# Mutating a nanobody against an anti-sigma factor antagonist

The target was an anti-sigma factor antagonist from Verrucomicrobiota, possibly a single domain of the full protein.

Target sequence: MQITKSEQGSWVVLTLVGKLDNTGAAELEAALLPLLTGGSVVLDFTEIEYVASSGFRALMVGLKQQTANQGRFVLAAMSEPVRRFFDIAGLGRVFKIVNTVQSVVDGGV

The binder was a 115-residue nanobody, numbered here sequentially along its chain rather than by an antibody scheme.

Starting binder: QVQLQESGGGLVQAGGSLRLSCAVSGIIFSSTNMYWYRQAPGKQRELVAIITSDGKAYYADSAKGRFTISRDNTKNTVYLQMDNLKPEDTAVYYCNAFVNLEFYWGQGTQVTVSS

Predicted structure:
Amino acid sequence: MQITKSEQGSWVVLTLVGKLDNTGAAELEAALLPLLTGGSVVLDFTEIEYVASSGFRALMVGLKQQTANQGRFVLAAMSEPVRRFFDIAGLGRVFKIVNTVQSVVDGGV
Amino acid sequence: QVQLQESGGGLVQAGGSLRLSCAVSGIIFSSTNMYWYRQAPGKQRELVAIITSDGKAYYADSAKGRFTISRDNTKNTVYLQMDNLKPEDTAVYYCNAFVNLEFYWGQGTQVTVSS
């Protein structure tokens, strides 16, 4: 999985490309670690092909840490199959999931 | 029943080395990523190292160049080789796994590094 960091306004944007599988989860968790400091983080799923159940670990760790630091942790731009997998896993309401990265940056952050 | 059991902790002088082991049962170990964390007195638990099911390793900055994570899928065991130990490495070390949307932790093993 490829991970690119950028900034838009006050948000750190992580653009994810490929598969959030076992290897992808470890890579994402390592990339998130320095960013979970109480700011605003959004993950761009536009180029994510699919998410394995092991992939949820990195997302759950990220959410827990940002919550503890009073920060924000948002997931954006999921395809329908990926979104449905979150819903089937019972995690669709655990995360803040939005349609586009731009809506987070524009939406009164 | 998932079980994680750490061992290999102890007291060591600064500059010394230790090898931690974590024996794992109750999971399909060969398909599971494994993690080492540590918790120093008065601090939050922090990630030290990650090893993927296929053997790729990732390290926190504090561990890079000094610690090596490895696994032996025939023994269902993950290891942490810790070299050039410093007093600030003093902590309880835990192995950790995530299986079926649940986190599993060992009881921990104490590492104490004296000056």
């Amino acid at each position: 999985m490829q991970i690119t960091k950028s900034e838009q306004g006050s948000w750190v944007v992580l653009t994810l490309v490929g598969k959030l599988d076992n290897t992808g989860a470890a890579e994402l968790e390592a990339a998130l670690l320095p960013l979970l400091t109480g700011g605003s983080v959004v993950l761009d799923f536009t180029e994510i092909e699919y998410v394995a159940s092991s992939g949820f670990r990195a997302l759950m760790v990220g959410l827990k840490q940002q919550t503890a630091n009073q920060g924000r942790f948002v997931l954006a731009a999921m395809s329908e199959p990926v979104r449905r997998f979150f819903d089937i896993a019972g995690l669709g309401r655990v995360f803040k999931i939005v349609n586009t990265v731009q809506s987070v940056v524009d939406g009164g952050v | 029943q998932v079980q994680l059991q750490e061992s290999g902790g102890g007291l060591v002088q600064a500059g010394g080395s230790l090898r931690l082991s974590c024996a794992v049962s109750g999971i399909i170990f060969s398909s599971t990523n494994m993690y080492w964390y540590r918790q120093a007195p008065g601090k939050q638990r922090e990630l030290v190292a990650i090893i993927t099911s296929d053997g790729k390793a990732y390290y926190a900055d504090s561990a890079k160049g000094r610690f090596t994570i490895s696994r032996d899928n025939t023994k269902n065991t993950v290891y942490l080789q810790m070299d050039n130990l410093k007093p600030e490495d003093t902590a309880v070390y835990y192995c950790n796994a995530f299986v079926n949307l649940e986190f599993y932790w060992g009881q921990g093993t104490q590492v104490t590094v004296s000056s």

The site was largely helical. One stretch of the target offered polar N22, small A26 and A30, and acidic E27 and E29. Another placed positively charged R57 among hydrophobic F56, M60 and V61.

All structures and changes in binding described here were computed, and none was checked by measurement. Each trial mutated the best design so far, called the parent, and was compared with it.

## Trial 1: S31D and Y35R

Combining S31D and Y35R in CDR1 was predicted to impair binding severely. In the parent, the S31 backbone hydrogen-bonded to target N22, while Y35 lay against target R57 and hydrogen-bonded to it. The variant had no reliable pose, but an arginine beside R57 may have brought like charges together.

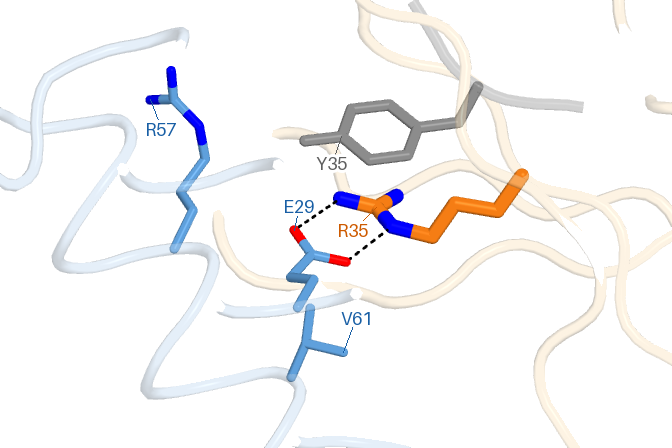
Y35R near target E29, R57 and V61, with the old side chain gray, the new one orange and target residues blue. In every panel, a dashed line is a polar contact in that particular model; only those that persist from model to model count as bonds in the text.

## Trial 2: Y35I and F98Y

With Y35I and F98Y, predicted affinity fell sharply. Isoleucine could not supply tyrosine's hydrogen bond to target R57. F98, in CDR3, had rested on target F56, R57 and M60, where an added hydroxyl might be hard to accommodate. No convincing complex emerged to separate these possibilities.

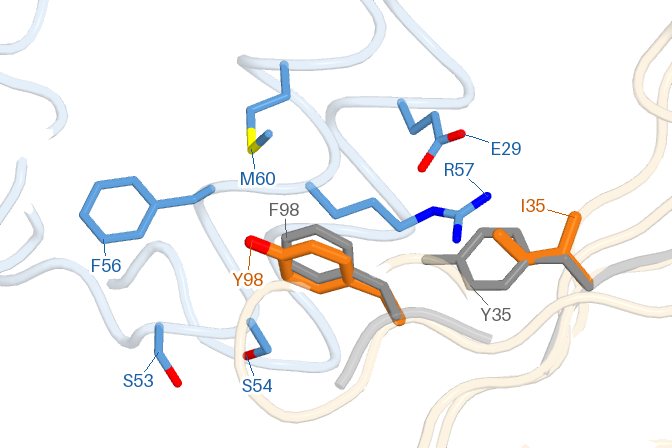
F98Y and Y35I laid onto the parent's pose, near target E29, F56, R57 and M60.

## Trial 3: Y35A and Y58R

The Y35A and Y58R variant was predicted to bind far more weakly, and its placement was uncertain. Alanine removed the ring that met target R57. In CDR2, Y58 had covered target A26, E27 and A30. Arginine could in principle pair with E27, but lacks tyrosine's broad aromatic face.

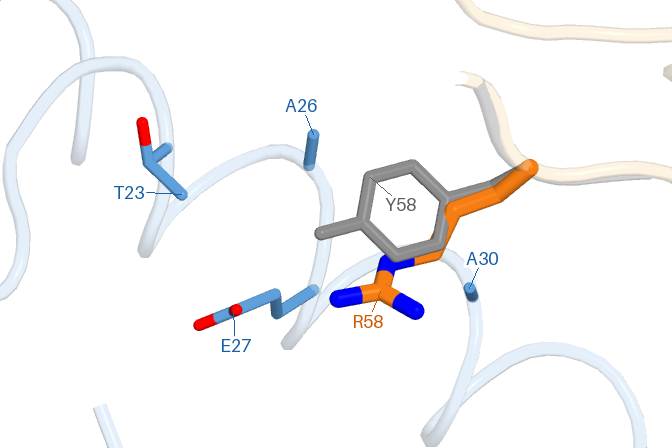
Y58R laid onto the parent's pose, near target A26, E27 and A30.

## Trial 4: Y35R and Y58A

Together, Y35R and Y58A were predicted to be very harmful. The binder shifted, with R35 forming a salt bridge to target E29 in place of the old contacts with R57, and A58 reaching only target A30. Binder Y37 gained a hydrogen bond to target Q65, and F98 met target V61 and K64, but S31 and N33 let go of target N22. The new contacts apparently did not repay those losses.

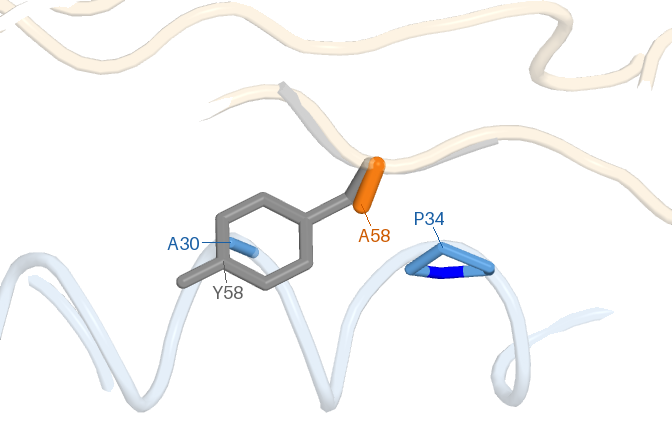
Y58A near target A30 and P34, with the old binder laid onto the new pose.

## Trial 5: S31G and Y58D

Predicted affinity dropped steeply with S31G and Y58D, and no dependable pose was found. Glycine retains the backbone that bonded to target N22, though it may loosen the loop. Aspartate replaced a packing ring with a negative charge near target E27, a plausible source of repulsion.

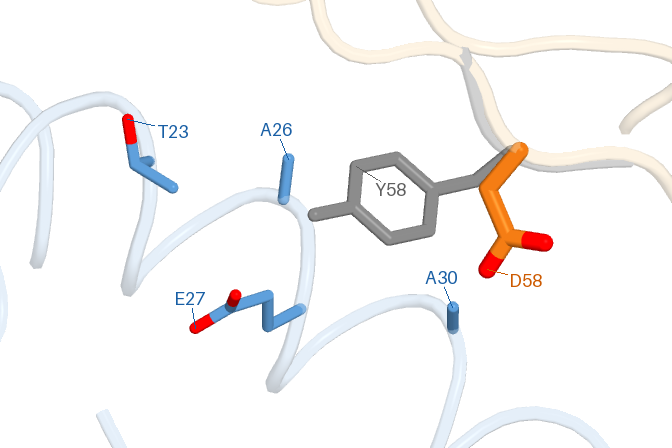
Y58D laid onto the parent's pose, near target A26, E27 and A30.

## Trial 6: D54E and L101M

D54E with L101M was predicted to improve binding. In CDR2, D54 had only grazed target T23, whereas the longer glutamate hydrogen-bonded to it. In CDR3, M101 kept leucine's contact with target F56 and also reached L91 in a target loop, although binder F98 lost touch with F56. Extra reach may have helped at either position. This variant became the parent.

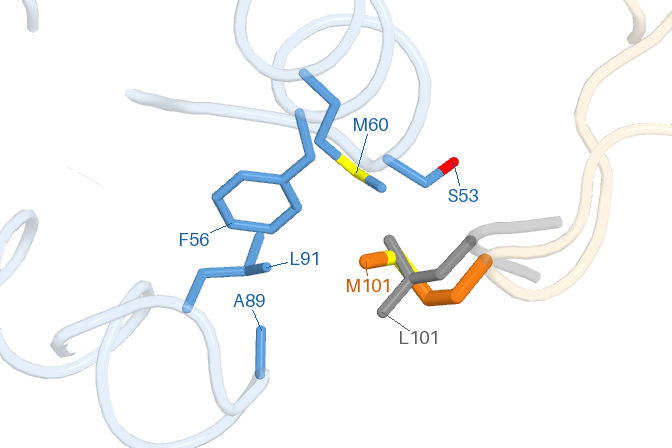
L101M near target F56, M60 and L91.

## Trial 7: N33Y and F103L

The pair N33Y and F103L was predicted to weaken binding greatly. N33 had nestled against target N22 and hydrogen-bonded to its backbone, a close fit that bulky tyrosine might disrupt. F103 had covered target R57 and V61, and leucine offers less surface. The variant could not be placed reliably.

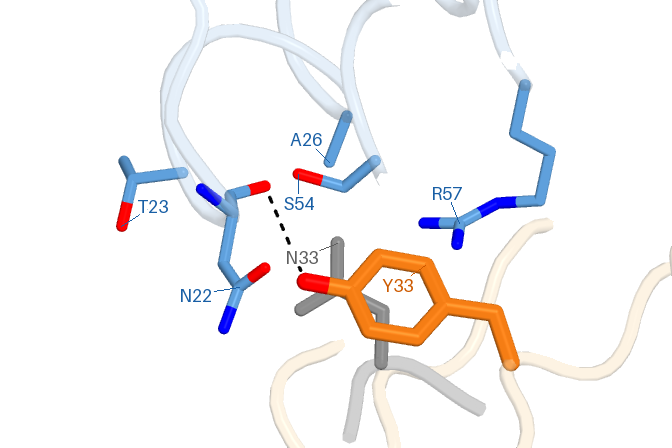
N33Y near target N22, T23 and A26.

## Trial 8: K56N and N96W

Introducing K56N and N96W sharply lowered predicted affinity and left the pose unresolved. Binder K56 had formed a salt bridge with target E27, which neutral asparagine cannot do. N96 had hydrogen-bonded to target R57, and tryptophan probably crowded that polar contact.

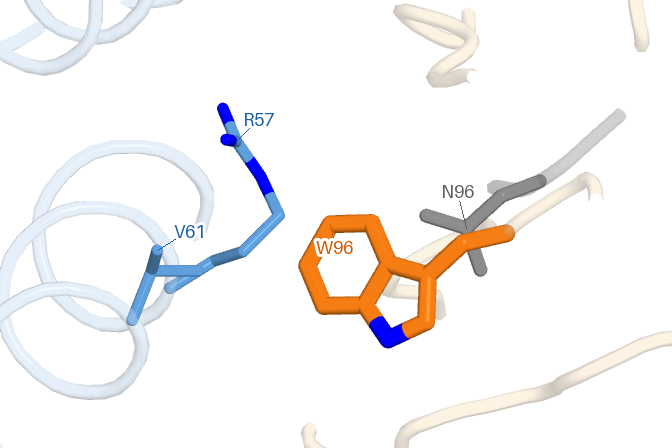
N96W near target R57 and V61.

## Trial 9: N33S and M101G

A variant carrying N33S and M101G was predicted to bind much more weakly. Serine may have been too short to bond to the backbone of target N22, and glycine removed the side chain that touched target F56 and L91. Without a trustworthy pose, both explanations remained tentative.

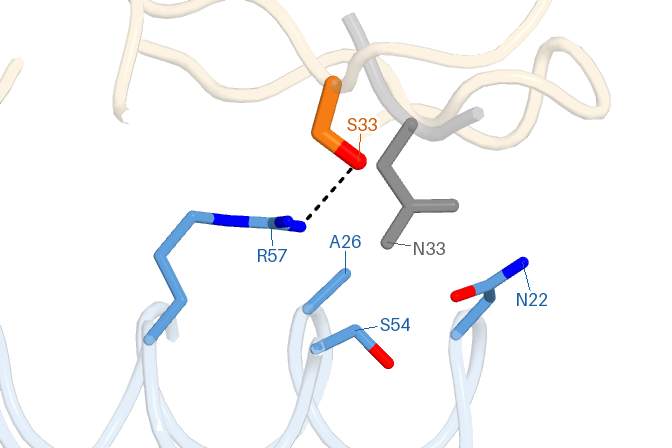
N33S near target N22, A26 and S54.

## Trial 10: Y58H and F98P

Y58H and F98P were predicted to impair binding heavily, with no clear docking arrangement. In this parent, Y58 hydrogen-bonded to target E27 as well as covering A26, E27 and A30, and histidine has less reach. Proline removed the aromatic ring from target R57 and M60 and may have distorted CDR3.

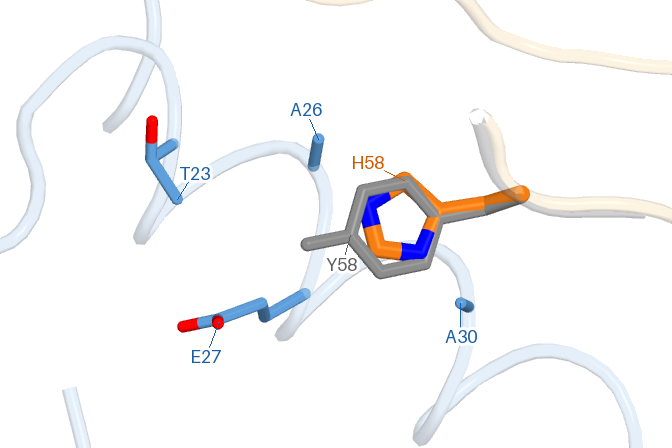
Y58H laid onto the parent's pose, near target A26, E27 and A30.

## Trial 11: N33H and F103I

After N33H and F103I, predicted affinity was far lower and the pose uncertain. Histidine can form hydrogen bonds, but perhaps not with the geometry that asparagine offered target N22. Branched isoleucine stayed hydrophobic while giving up the flat ring that had lain on target R57 and V61.

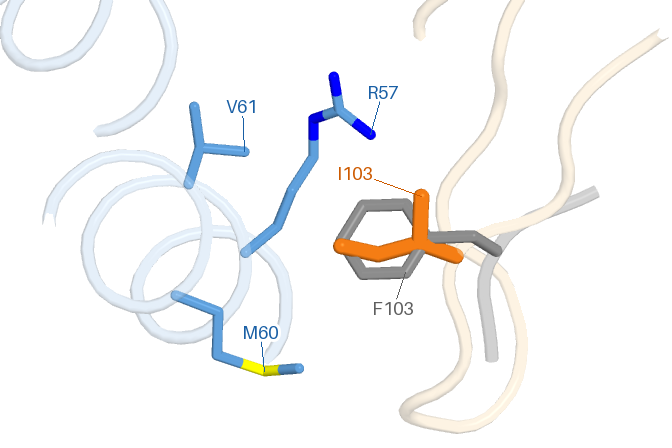
F103I near target R57, M60 and V61.

## Trial 12: Y35N and T52Y

Pairing Y35N with T52Y was predicted to be strongly harmful. Here Y35 packed against and hydrogen-bonded to target E29 and R57, a span probably beyond asparagine. Binder T52 had only brushed target N22, T23 and A26, but that need not mean there was room for tyrosine. No credible complex was obtained.

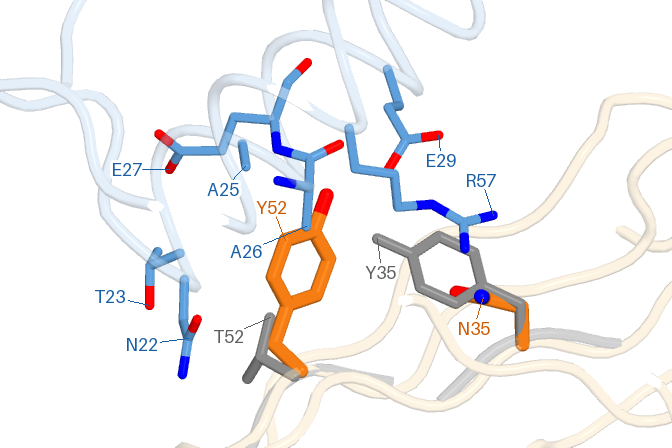
Y35N and T52Y laid onto the parent's pose, near target N22, T23, A26, E29 and R57.

## Trial 13: S31A and T32N

With S31A and T32N in CDR1, the binder was predicted to bind more tightly. A31 preserved the backbone hydrogen bond to target N22, which needs no serine hydroxyl. Position 32 made no steady contact before or after, and binder Y35 stopped packing against target E29. The contacts did not explain the gain. Both mutations joined D54E and L101M in the new parent.

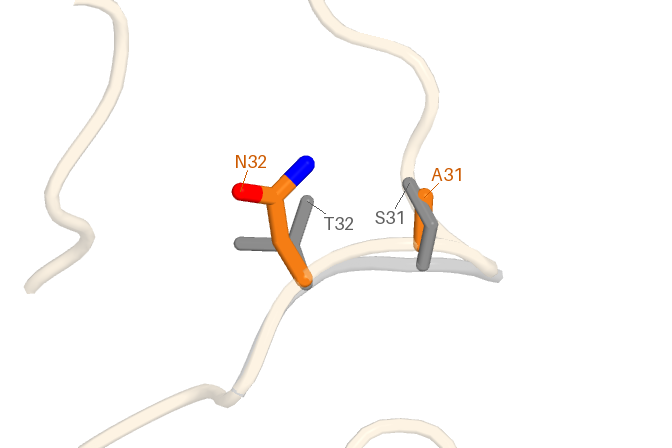
S31A and T32N, with no target residue close enough to be drawn.

## Trial 14: A31T and N33G

Predicted affinity fell a long way with A31T and N33G, and the binder had no well-defined pose. Glycine removed the amide that bonded to the backbone of target N22. Branched threonine might also have disturbed the neighboring bond from the binder's own backbone to N22.

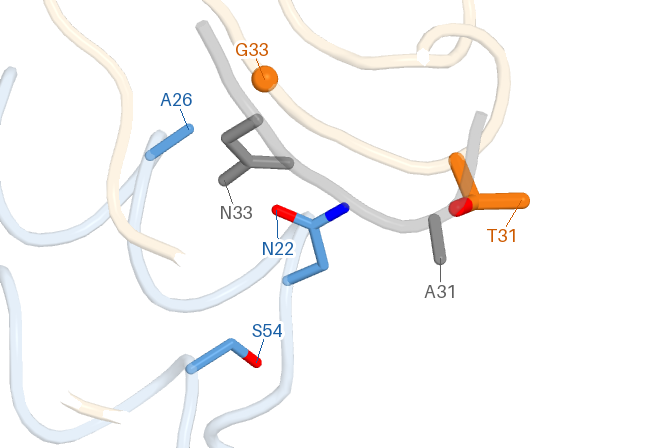
N33G and A31T near target N22, A26 and S54.

## Trial 15: F98H and F103Y

The CDR3 mutations F98H and F103Y were predicted to impair binding markedly. F98 had been resting on target S53, R57 and M60, and F103 on R57 and V61. Both replacements kept a ring but added polarity, which may be costly against this partly hydrophobic surface. No reliable pose was available to check that idea.

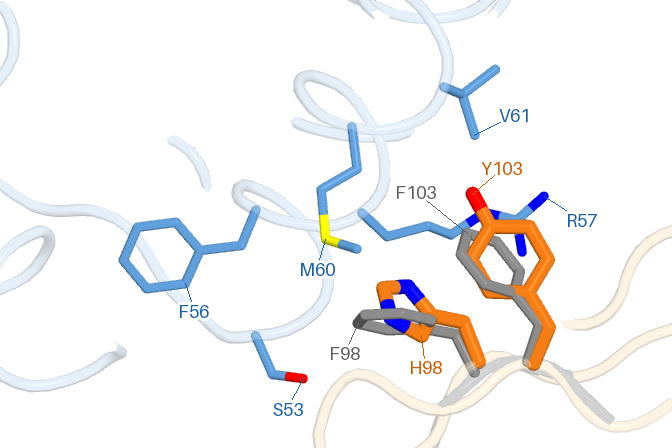
F103Y and F98H laid onto the parent's pose, near target S53, R57, M60 and V61.

## Trial 16: E54D and F103L

E54D with F103L was predicted to bind far more weakly. Binder E54 only skimmed target T23 in this parent, and aspartate did the same. L103 still touched target R57 but no longer reached V61. That lost packing was the likelier cause, although neither mutation was tested alone.

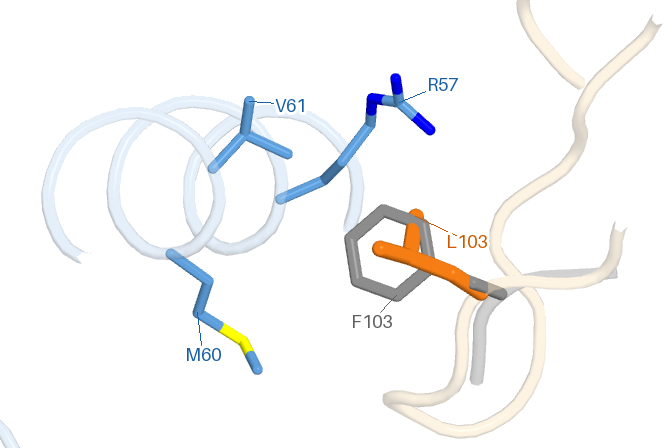
F103L near target R57, M60 and V61.

## Trial 17: Y35F and F103L

Making Y35F alongside F103L brought a large fall in predicted affinity and no dependable pose. Phenylalanine kept the ring at position 35 but lacked the hydroxyl for bonding to target R57. Because F103L also removed the ring over target R57 and V61, the hydroxyl's own value could not be judged.

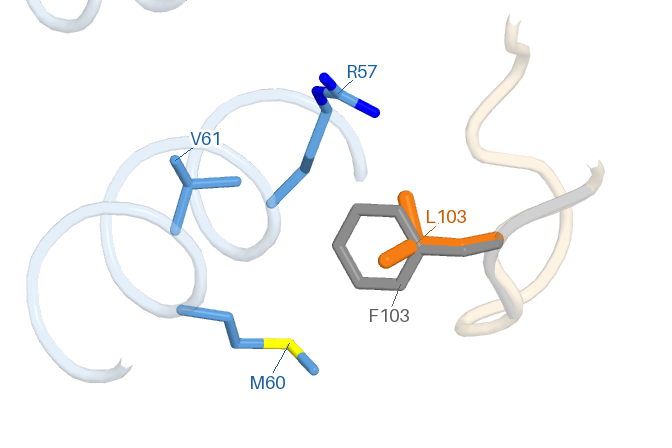
F103L laid onto the parent's pose, near target R57, M60 and V61.

## Trial 18: Y35P and F98Y

Y35P and F98Y were predicted to be highly harmful, leaving the binder's placement uncertain. Proline could not reproduce tyrosine's contacts with target R57 and may have strained the binder's backbone. Y98 again added a hydroxyl to the ring beside target S53, R57 and M60.

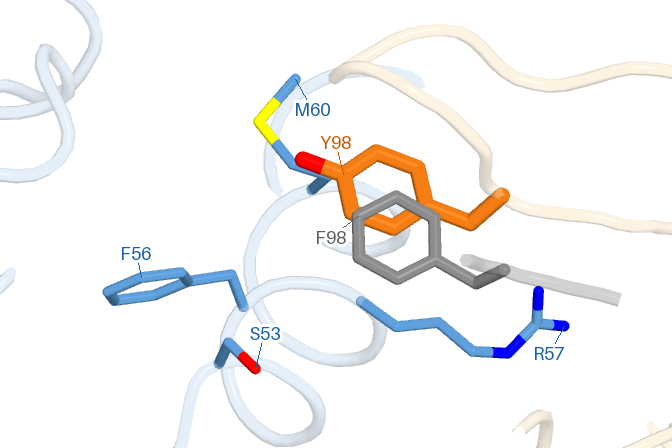
F98Y near target S53, F56, R57 and M60.

## The final design and what the target wants

The best design came from trial 13 and carried S31A, T32N, D54E and L101M. It was predicted to bind much more tightly than the starting nanobody, with a confidently modelled interface.

Final binder: QVQLQESGGGLVQAGGSLRLSCAVSGIIFSANNMYWYRQAPGKQRELVAIITSEGKAYYADSAKGRFTISRDNTKNTVYLQMDNLKPEDTAVYYCNAFVNMEFYWGQGTQVTVSS

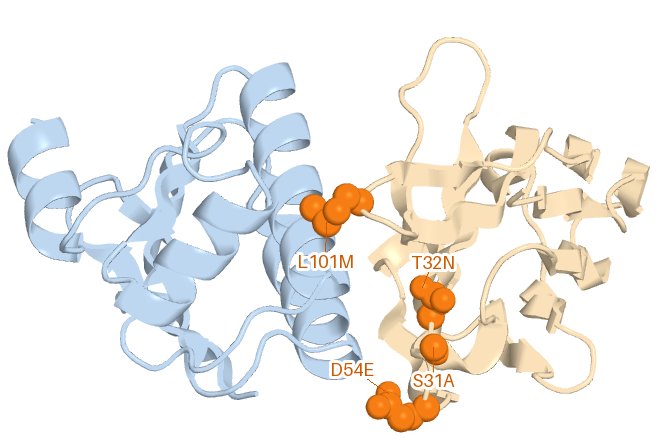
The final complex, with the target pale blue, the binder pale orange and side chains that differ from the start as orange spheres.

The predictions favor surrounding target R57 with neutral hydrogen-bonding partners, binder Y35, Y37 and N96, and with the nonpolar rings of F98 and F103. Those rings also cover target M60 and V61, respectively. A long, flexible hydrophobic residue such as methionine at binder position 101 reaches target F56 and L91.

On the other helical stretch, they favor a compact amide at binder position 33, holding target N22 together with binder S53 and the backbone of A31. Binder Y58 supplies an aromatic face over target A26, E27 and A30, while I50 packs against target A26 and E29, and framework L47 against target L33. Binder K56 and E54 are worth retaining near target E27 and T23, though their contacts were less consistent.

The predictions argue against replacing binder N33, Y35 or Y58, shrinking or adding polarity to F98 and F103, or putting bulky rings at positions 52 and 96. Since every trial paired mutations, these cautions are inferences from combinations, firmest where a position was changed repeatedly.